Student: A glutamate sits beside leucine, valine and alanine on a helix of our target, ATP synthase subunit delta from Betaproteobacteria. What is known about binding there?

The target sequence is MAELVTVARPYAEASFKAALEGNALGPVSDGLQMVAAIANDAQMRSVVTNPRVNSQQKKELFAAVAGTGLHANVTNLVAMLVDNHREVLLPLISSQFEELKRDHERVLHAKITSAQPLTDAQRSELVASLERQYGRKVEAEVDVDPELLGGARVQVGDQVIHASVRDALAQMAAALAR

The starting minibinder, 71 residues long, is SKEKKKIIKEIRKVYAKIRKEQRKAKKEVEEILSSGDPKAEKKIKKVEKRSEKKLKKYHKEAYKLLQKFIQ

Co-folded model of the target and the binder:
């Protein structure tokens, strides 16, 4: 059992990354839950483990039971698992996908745009400050935009939470006078 | 292989009926809940009982087709 969990994880992580990049977390989540339920069904399990059923027939059975609404990522994953005799992993893959999806939804995603490259220490302090302000974990992406005349722009979700270029100039002028 | 492809088509048809009945029952329950009917629980129980009976019949049919498929 513990060994199967470890084998399933790369599939779950790859599926999650692809779904996130494709903006398809919902459809892929639904599809994985469907094929996991099929794989867990006692009658279906009996058929799939039967040595008279080849890989192509297994793929056809999954498609017949699931219907026409599966996201292509899910269909492709099932085909790959069946070809490698690993369709038994589908329930674990679905469970691990839901953990990744849940964790992603709990984390605030911040985009930091800075006029100058941030050091690792500066990045860590900004992240820690945002985490204190919001009371949640923050993942930050940092971009450098030389067109900024100083300071940093921080976007959390749909909000921009720092001052305009005009306000950044005022802050820089105050800092330099000290 | 031609025989098994015919069985797969029948399996697909039975599961289409299962999915259709599940959607119908879900929609009926949602309509009852949104109506504010004081007898909603009783009406939902009737929908679930009818749907369960139909689904049981379809699953028996699916089981027979699955057994035929592995022969």
């Amino acid at each position: 059992m513990a060994e199967l969990v470890t084998v399933a994880r790369p599939y779950a992580e790859a599926s999650f990354k692809a779904a996130l990049e494709g903006n398809a977390l919902g459809p892929v989540s639904d599809g994985l839950q469907m094929v996991a339920a099929i794989a867990n069904d006692a009658q279906m399990r009996s058929v799939v483990t039967n040595p008279r059923v080849n890989s192509q027939q297994k793929k056809e059975l999954f498609a017949a039971v699931a219907g026409t609404g599966l996201h292509a990522n899910v269909t492709n994953l099932v085909a790959m698992l069946v070809d490698n005799h690993r369709e038994v992993l589908l329930p674990l893959i679905s469970s691990q996908f839901e953990e990744l999806k849940r964790d992603h939804e709990r984390v605030l995603h911040a985009k930091i745009t800075s006029a100058q490259p941030l050091t690792d220490a500066q990045r860590s302090e900004l992240v820690a400050s945002l985490e204190r302000q919001y009371g949640r974990k923050v993942e930050a992406e940092v971009d450098v935009d030389p067109e900024l005349l100083g300071g940093a722009r921080v976007q959390v979700g749909d909000q921009v939470i720092h001052a305009s270029v005009r306000d950044a100039l005022a802050q820089m002028a105050a800092a330099l006078a000290r | 292989s031609k025989e098994k492809k015919k069985i797969i088509k029948e399996i697909r048809k039975v599961y289409a009926k299962i999915r259709k009945e599940q959607r119908k029952a879900k929609k009926e329950v949602e309509e009852i809940l949104s109506s504010g009917d004081p007898k909603a629980e009783k009406k939902i129980k009737k929908v679930e009982k009818r749907s369960e009976k139909k689904l049981k019949k379809y699953h028996k049919e699916a089981y027979k087709l699955l057994q035929k498929f592995i022969q």

Tutor: Every structure and outcome here is a model's prediction, and none is an experimental measurement. On the binder's first helix, Lys5 forms a salt bridge with that glutamate, Glu60, while Ile8, Arg12, Tyr15 and Arg19 meet the target between Glu60 and Gly67. Its second helix sets Tyr63 against target Gln43, and Leu66, Phe69 and Ile70 around target Val47.

Student: If p.Lys4Ile/p.Phe69Leu goes into the binder, is the complex more or less stable?

Tutor: About equally stable, by prediction, so the starting design remains the current lead. Leu69 keeps target Val47 and Leu61 but gives up Val53 and Gln57, and its backbone hydrogen-bonds to Asn50. On the first helix, Ile4 rests against target Arg52 and Gln57, which lysine only grazed. These changes may offset each other.

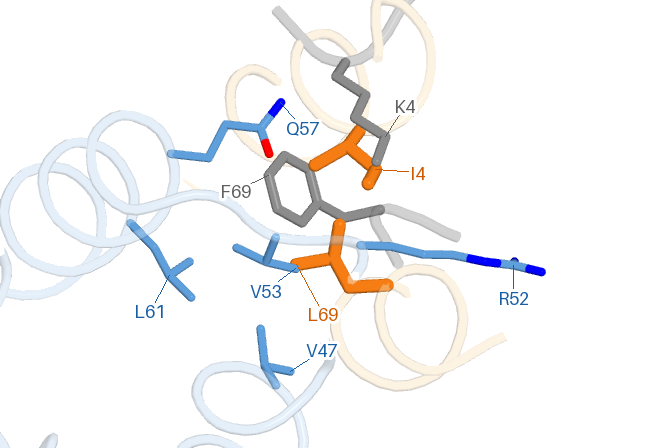
The p.Lys4Ile/p.Phe69Leu mutations near target Val47, Arg52, Gln57 and Leu61, with old side chains gray, new ones orange and target residues blue. Here and below, any dashes link polar atoms that lie close in one sampled model; the text goes by what most predictions agree on, which may be fewer bonds.

Student: How does p.Phe69Asn affect the favourability of binding?

Tutor: It falls steeply in the prediction, with no dependable placement for the binder. The ring lay against target Val47, Val53, Gln57 and Leu61. A small polar amide probably cannot cover that mostly greasy patch.

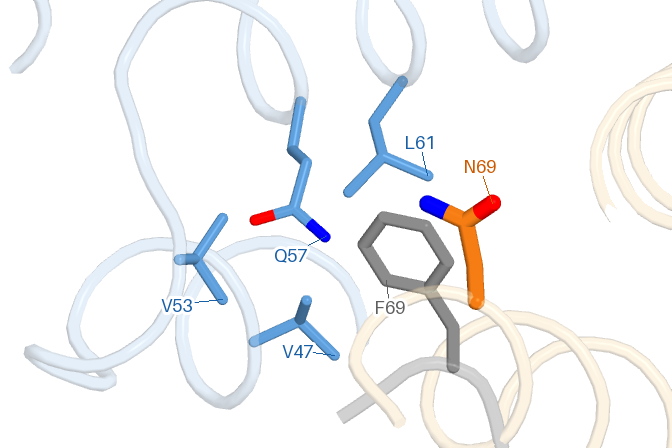
The p.Phe69Asn mutation with target Val47, Val53, Gln57 and Leu61.

Student: Where does p.Tyr63Phe stand against the current lead?

Tutor: Level in predicted binding, and it is not kept. Either ring lies on target Gln43, suggesting the hydroxyl adds little. Binder Leu66 also picks up target Leu61, without evident benefit.

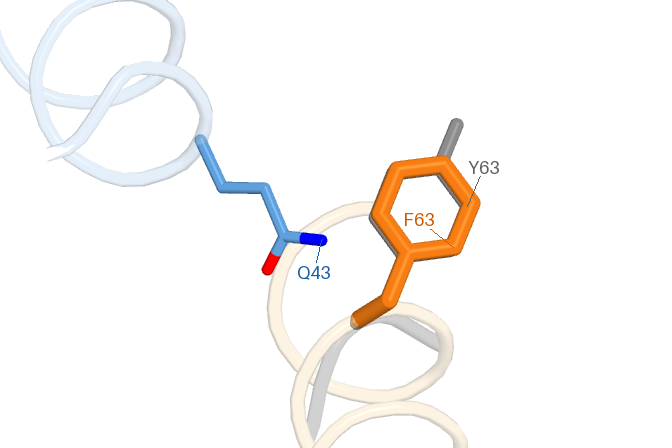
The p.Tyr63Phe mutation beside target Gln43.

Student: Is p.Arg12His/p.Val14Ile/p.His59Lys a gain or a loss?

Tutor: A predicted gain, and it becomes the current lead. His12 sits against target Ala64, as arginine did, while binder positions 14 and 59 make no lasting target contact before or after. The contacts don't explain the gain, and no single mutation can claim it.

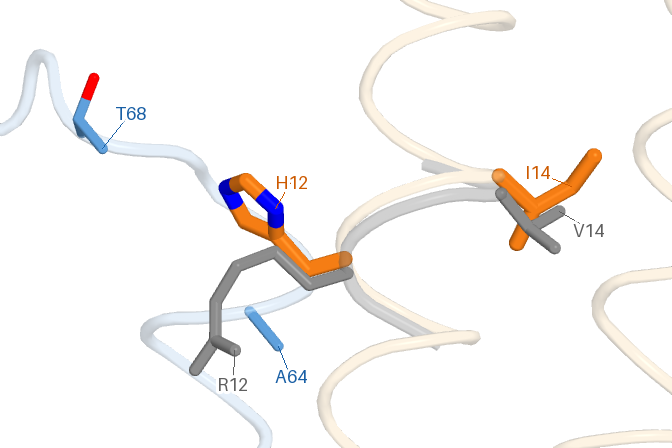
The p.Arg12His/p.Val14Ile mutations near target Ala64 and Thr68.

Student: What's the binding outcome of p.Tyr63Asn/p.Leu66Asn/p.Phe69Gly?

Tutor: A large predicted reduction, with no reliable bound arrangement. These second-helix side chains covered target Gln43, Val47, Val53, Gln57 and Leu61. Two amides and a glycine remove much of that nonpolar surface, and glycine may also loosen the helix.

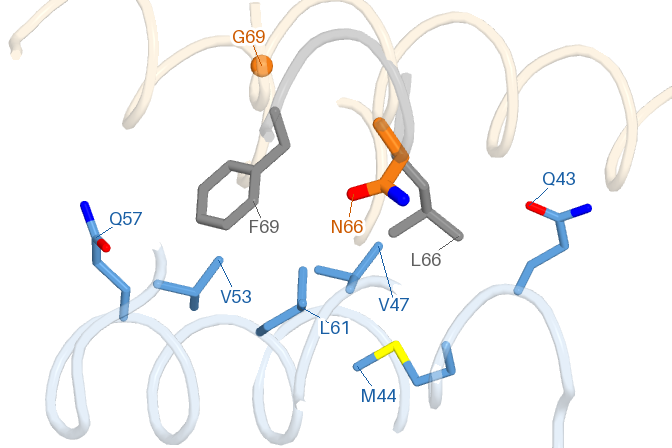
The p.Leu66Asn/p.Phe69Gly mutations, overlaid on the earlier pose, with target Val47, Val53 and Leu61.

Student: Is p.Ile70Val predicted to improve on the current lead?

Tutor: No, it is roughly equal, so isoleucine stays. Near the binder's tip, valine still touches target Val47 and Asn50, though a backbone hydrogen bond to Arg52 goes. That bond and the extra carbon seem dispensable.

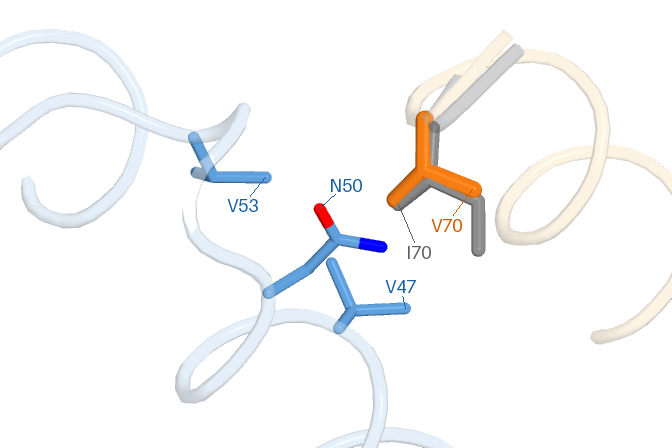
The p.Ile70Val mutation with target Val47, Asn50 and Val53.

Student: Would p.His12Ile make the complex more or less stable?

Tutor: Less stable, the model says. Isoleucine meets target Ala64 just as histidine does, while binder Phe69 slips off target Val53. Perhaps a branched side chain with no polar group fits poorly here, but the contacts leave the cause unclear.

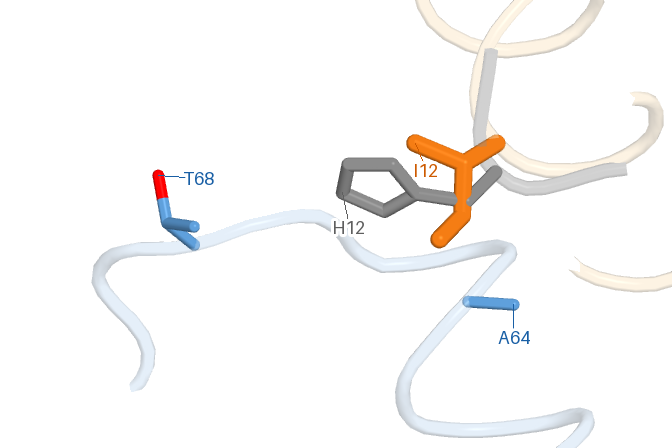
The p.His12Ile mutation near target Ala64 and Thr68.

Student: What does p.Ile8Leu do to the favourability of binding?

Tutor: It goes up in the prediction, giving a new current lead. Leu8 keeps target Glu60 and trades Leu61 for Ala64. Binder His12 now hydrogen-bonds to Ala64's backbone, Arg19 reaches target Met34, and Leu66 reaches target Gln43, although contacts with Val53 and Asn50 are lost near the tip. Moving the side chain's branch outward may let the first helix settle better.

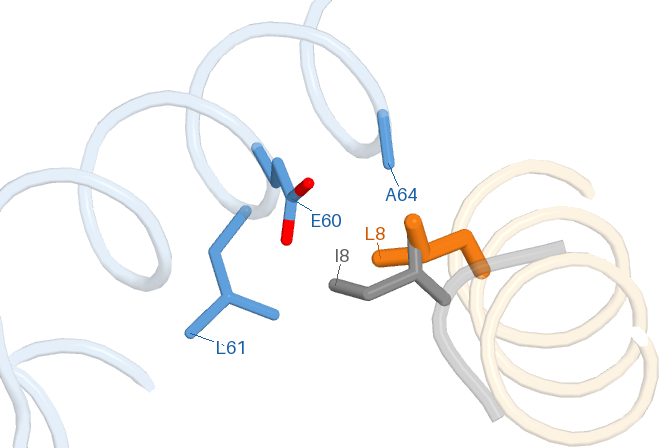
The p.Ile8Leu mutation with target Glu60, Leu61 and Ala64.

Student: Where does p.Arg19Tyr/p.Ile70Met stand?

Tutor: Behind the current lead in predicted binding. Tyr19 preserves arginine's contact with target Met34 and its hydrogen bond to Val65's backbone. Met70 keeps target Val47 but exchanges Val53 for Asn50. The first helix even gains contacts, so more touching need not help. The lost charge or the more flexible methionine could be responsible.

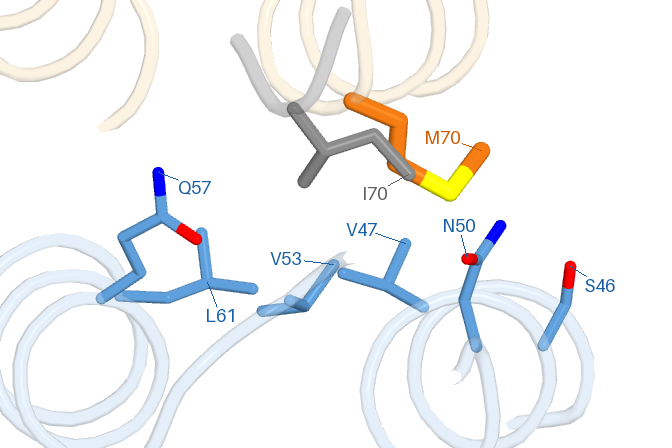
The p.Ile70Met mutation with target Val47, Asn50 and Val53.

Student: Do you see p.Leu66Ile/p.Phe69Tyr as a gain or a loss?

Tutor: Seemingly a wash in the model, and neither is adopted. Leu66 nestles among target Gln43, Met44, Val47 and Leu61, which isoleucine only brushes. Tyr69 keeps the ring's contacts with target Gln57 and Leu61 and adds a hydrogen bond to Glu60, possibly making up for the looser fit.

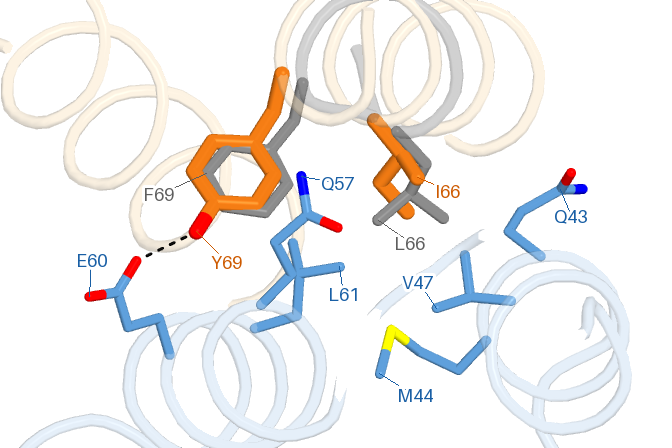
The p.Leu66Ile/p.Phe69Tyr mutations with target Met44, Val47, Glu60 and Leu61.

Student: What's the outcome of p.His12Leu/p.Lys59His?

Tutor: A reduction in predicted binding. Leu12 touches target Gly67, but its side chain cannot replace histidine's hydrogen bond to the Ala64 backbone. Binder position 59 rests on target Gln43 either way. I suspect position 12, given the earlier isoleucine result, though this pair doesn't isolate it.

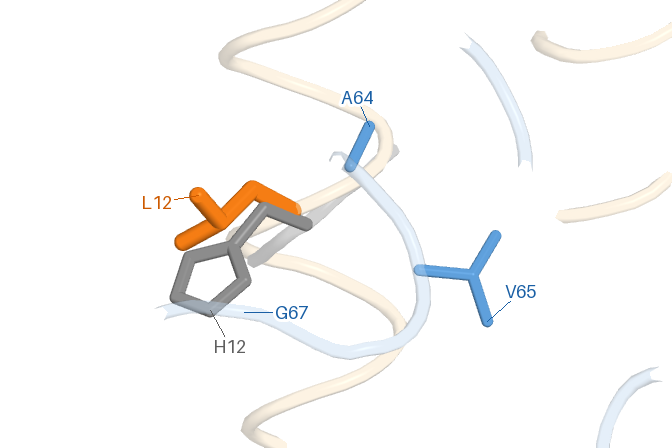
The p.His12Leu mutation with target Ala64, Val65 and Gly67.

Student: Is p.Arg19Trp/p.Leu66Trp/p.Phe69Arg an improvement?

Tutor: No, it is a long step backward in the prediction, which finds no convincing complex. Tryptophan may crowd Leu66's niche by target Met44 and Val47, and Arg69 would bring charge to target Leu61. Trp19 also replaces the arginine that bonds to target Val65's backbone. Any of these could contribute.

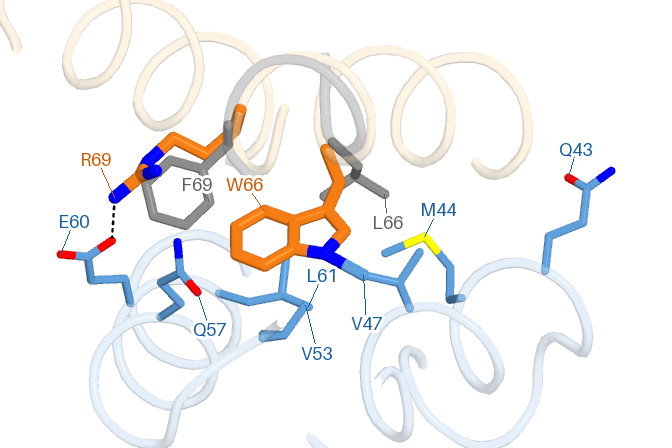
The p.Leu66Trp/p.Phe69Arg mutations with target Met44, Val47, Gln57 and Leu61.

Student: With p.His12Ala/p.Leu66Gln/p.Ile70Met, is the complex more or less stable?

Tutor: Much less stable, as modelled. Gln66 hydrogen-bonds to target Gln43 but abandons Met44, Val47 and Leu61. Ala12 touches target Ala64 without histidine's hydrogen bond, Met70 shifts from target Val53 to Asn50, and binder Phe69 loses target Leu61. A new salt bridge from binder Lys59 to target Asp41 apparently cannot repay these losses.

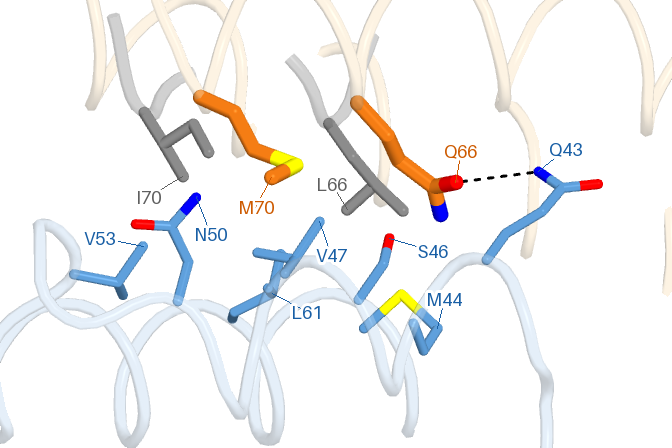
The p.Leu66Gln/p.Ile70Met mutations with target Gln43, Met44, Val47 and Leu61.

Student: How is the favourability of binding affected by p.Gln67Val/p.Ile70Val?

Tutor: It is predicted to rise, and the pair enters the current lead. Val70 retains target Val47 and Val53, binder position 67 still only skims Val47, and binder Tyr63 now leans on it too. Smaller neighbours may let the second helix sit more snugly. Val70 alone was neutral in an earlier design, so the credit remains with the pair.

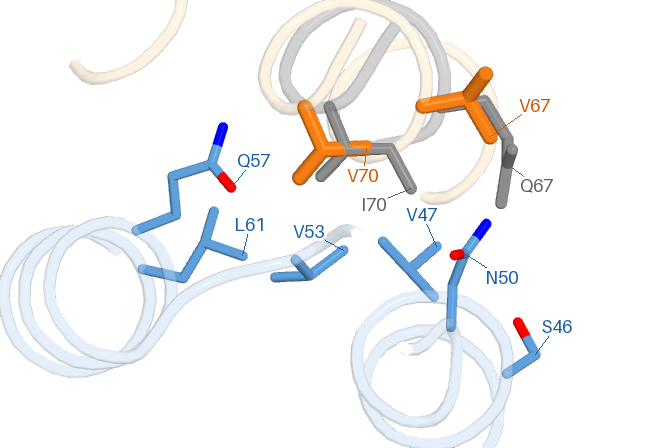
The p.Gln67Val/p.Ile70Val mutations near target Ser46, Val47 and Val53.

Student: Where does p.Leu8Asn/p.Arg19Ala/p.Tyr63Ser stand?

Tutor: Far behind in predicted binding, with no trustworthy placement. Binder Leu8 covered target Glu60 and Ala64, Arg19 held Met34 and the Val65 backbone, and Tyr63 covered Val47. Small or polar replacements probably weaken both helices' hold at once.

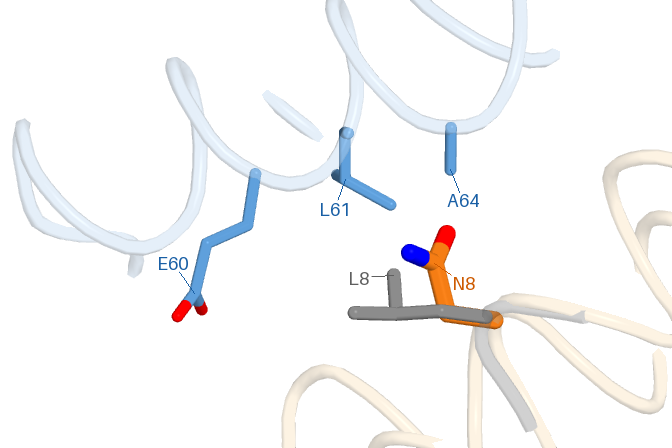
The p.Leu8Asn mutation, overlaid on the earlier pose, with target Glu60, Leu61 and Ala64.

Student: Is p.Val67Thr a gain or a loss?

Tutor: Neither, by prediction, so valine stays. The two similarly shaped side chains make only glancing contact with target Val47, which may be why a hydroxyl is tolerated.

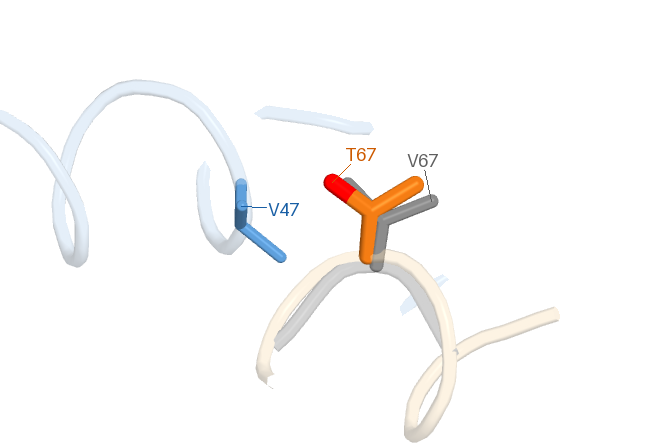
The p.Val67Thr mutation beside target Val47.

Student: Which design comes out best overall?

Tutor: The one carrying p.Ile8Leu/p.Arg12His/p.Val14Ile/p.His59Lys/p.Gln67Val/p.Ile70Val. It is predicted to bind far better than the start, with a confidently modelled interface.

Its sequence is SKEKKKILKEIHKIYAKIRKEQRKAKKEVEEILSSGDPKAEKKIKKVEKRSEKKLKKYKKEAYKLLVKFVQ

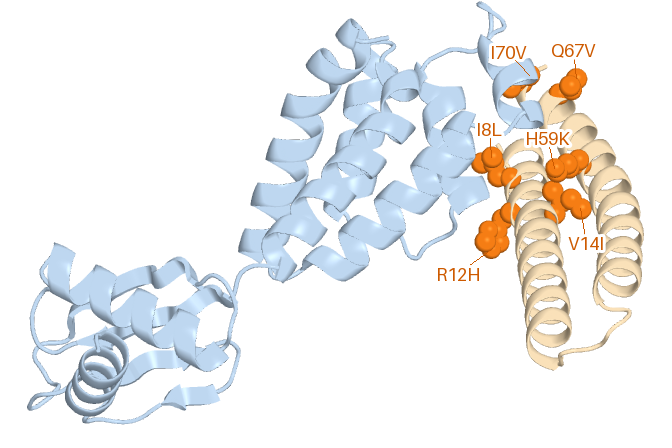
The final complex, with the target pale blue, the binder pale orange and side chains that differ from the start as orange spheres.

Student: So what does this target want from a binder?

Tutor: The predictions favor nonpolar cover over target Met44, Val47, Val53 and Leu61. On the binder's second helix, that means leucine at 66, a large hydrophobic residue such as phenylalanine at 69, a compact one at 70 and an aromatic ring at 63. Position 67 accepts valine or threonine.

On the first helix, they favor Leu8 against target Glu60 and Ala64, with His12 and Arg19 hydrogen-bonding to the backbone of target Ala64 and Val65. Binder Tyr15 meets target Asp41 and Val65, though no round tests it.

They argue against asparagine at binder position 69 and isoleucine at 12. Less certainly, because those mutations come in groups, they disfavor other aliphatic residues at 12, polar or oversized ones at 66, methionine at 70, and stripping several contact side chains at once.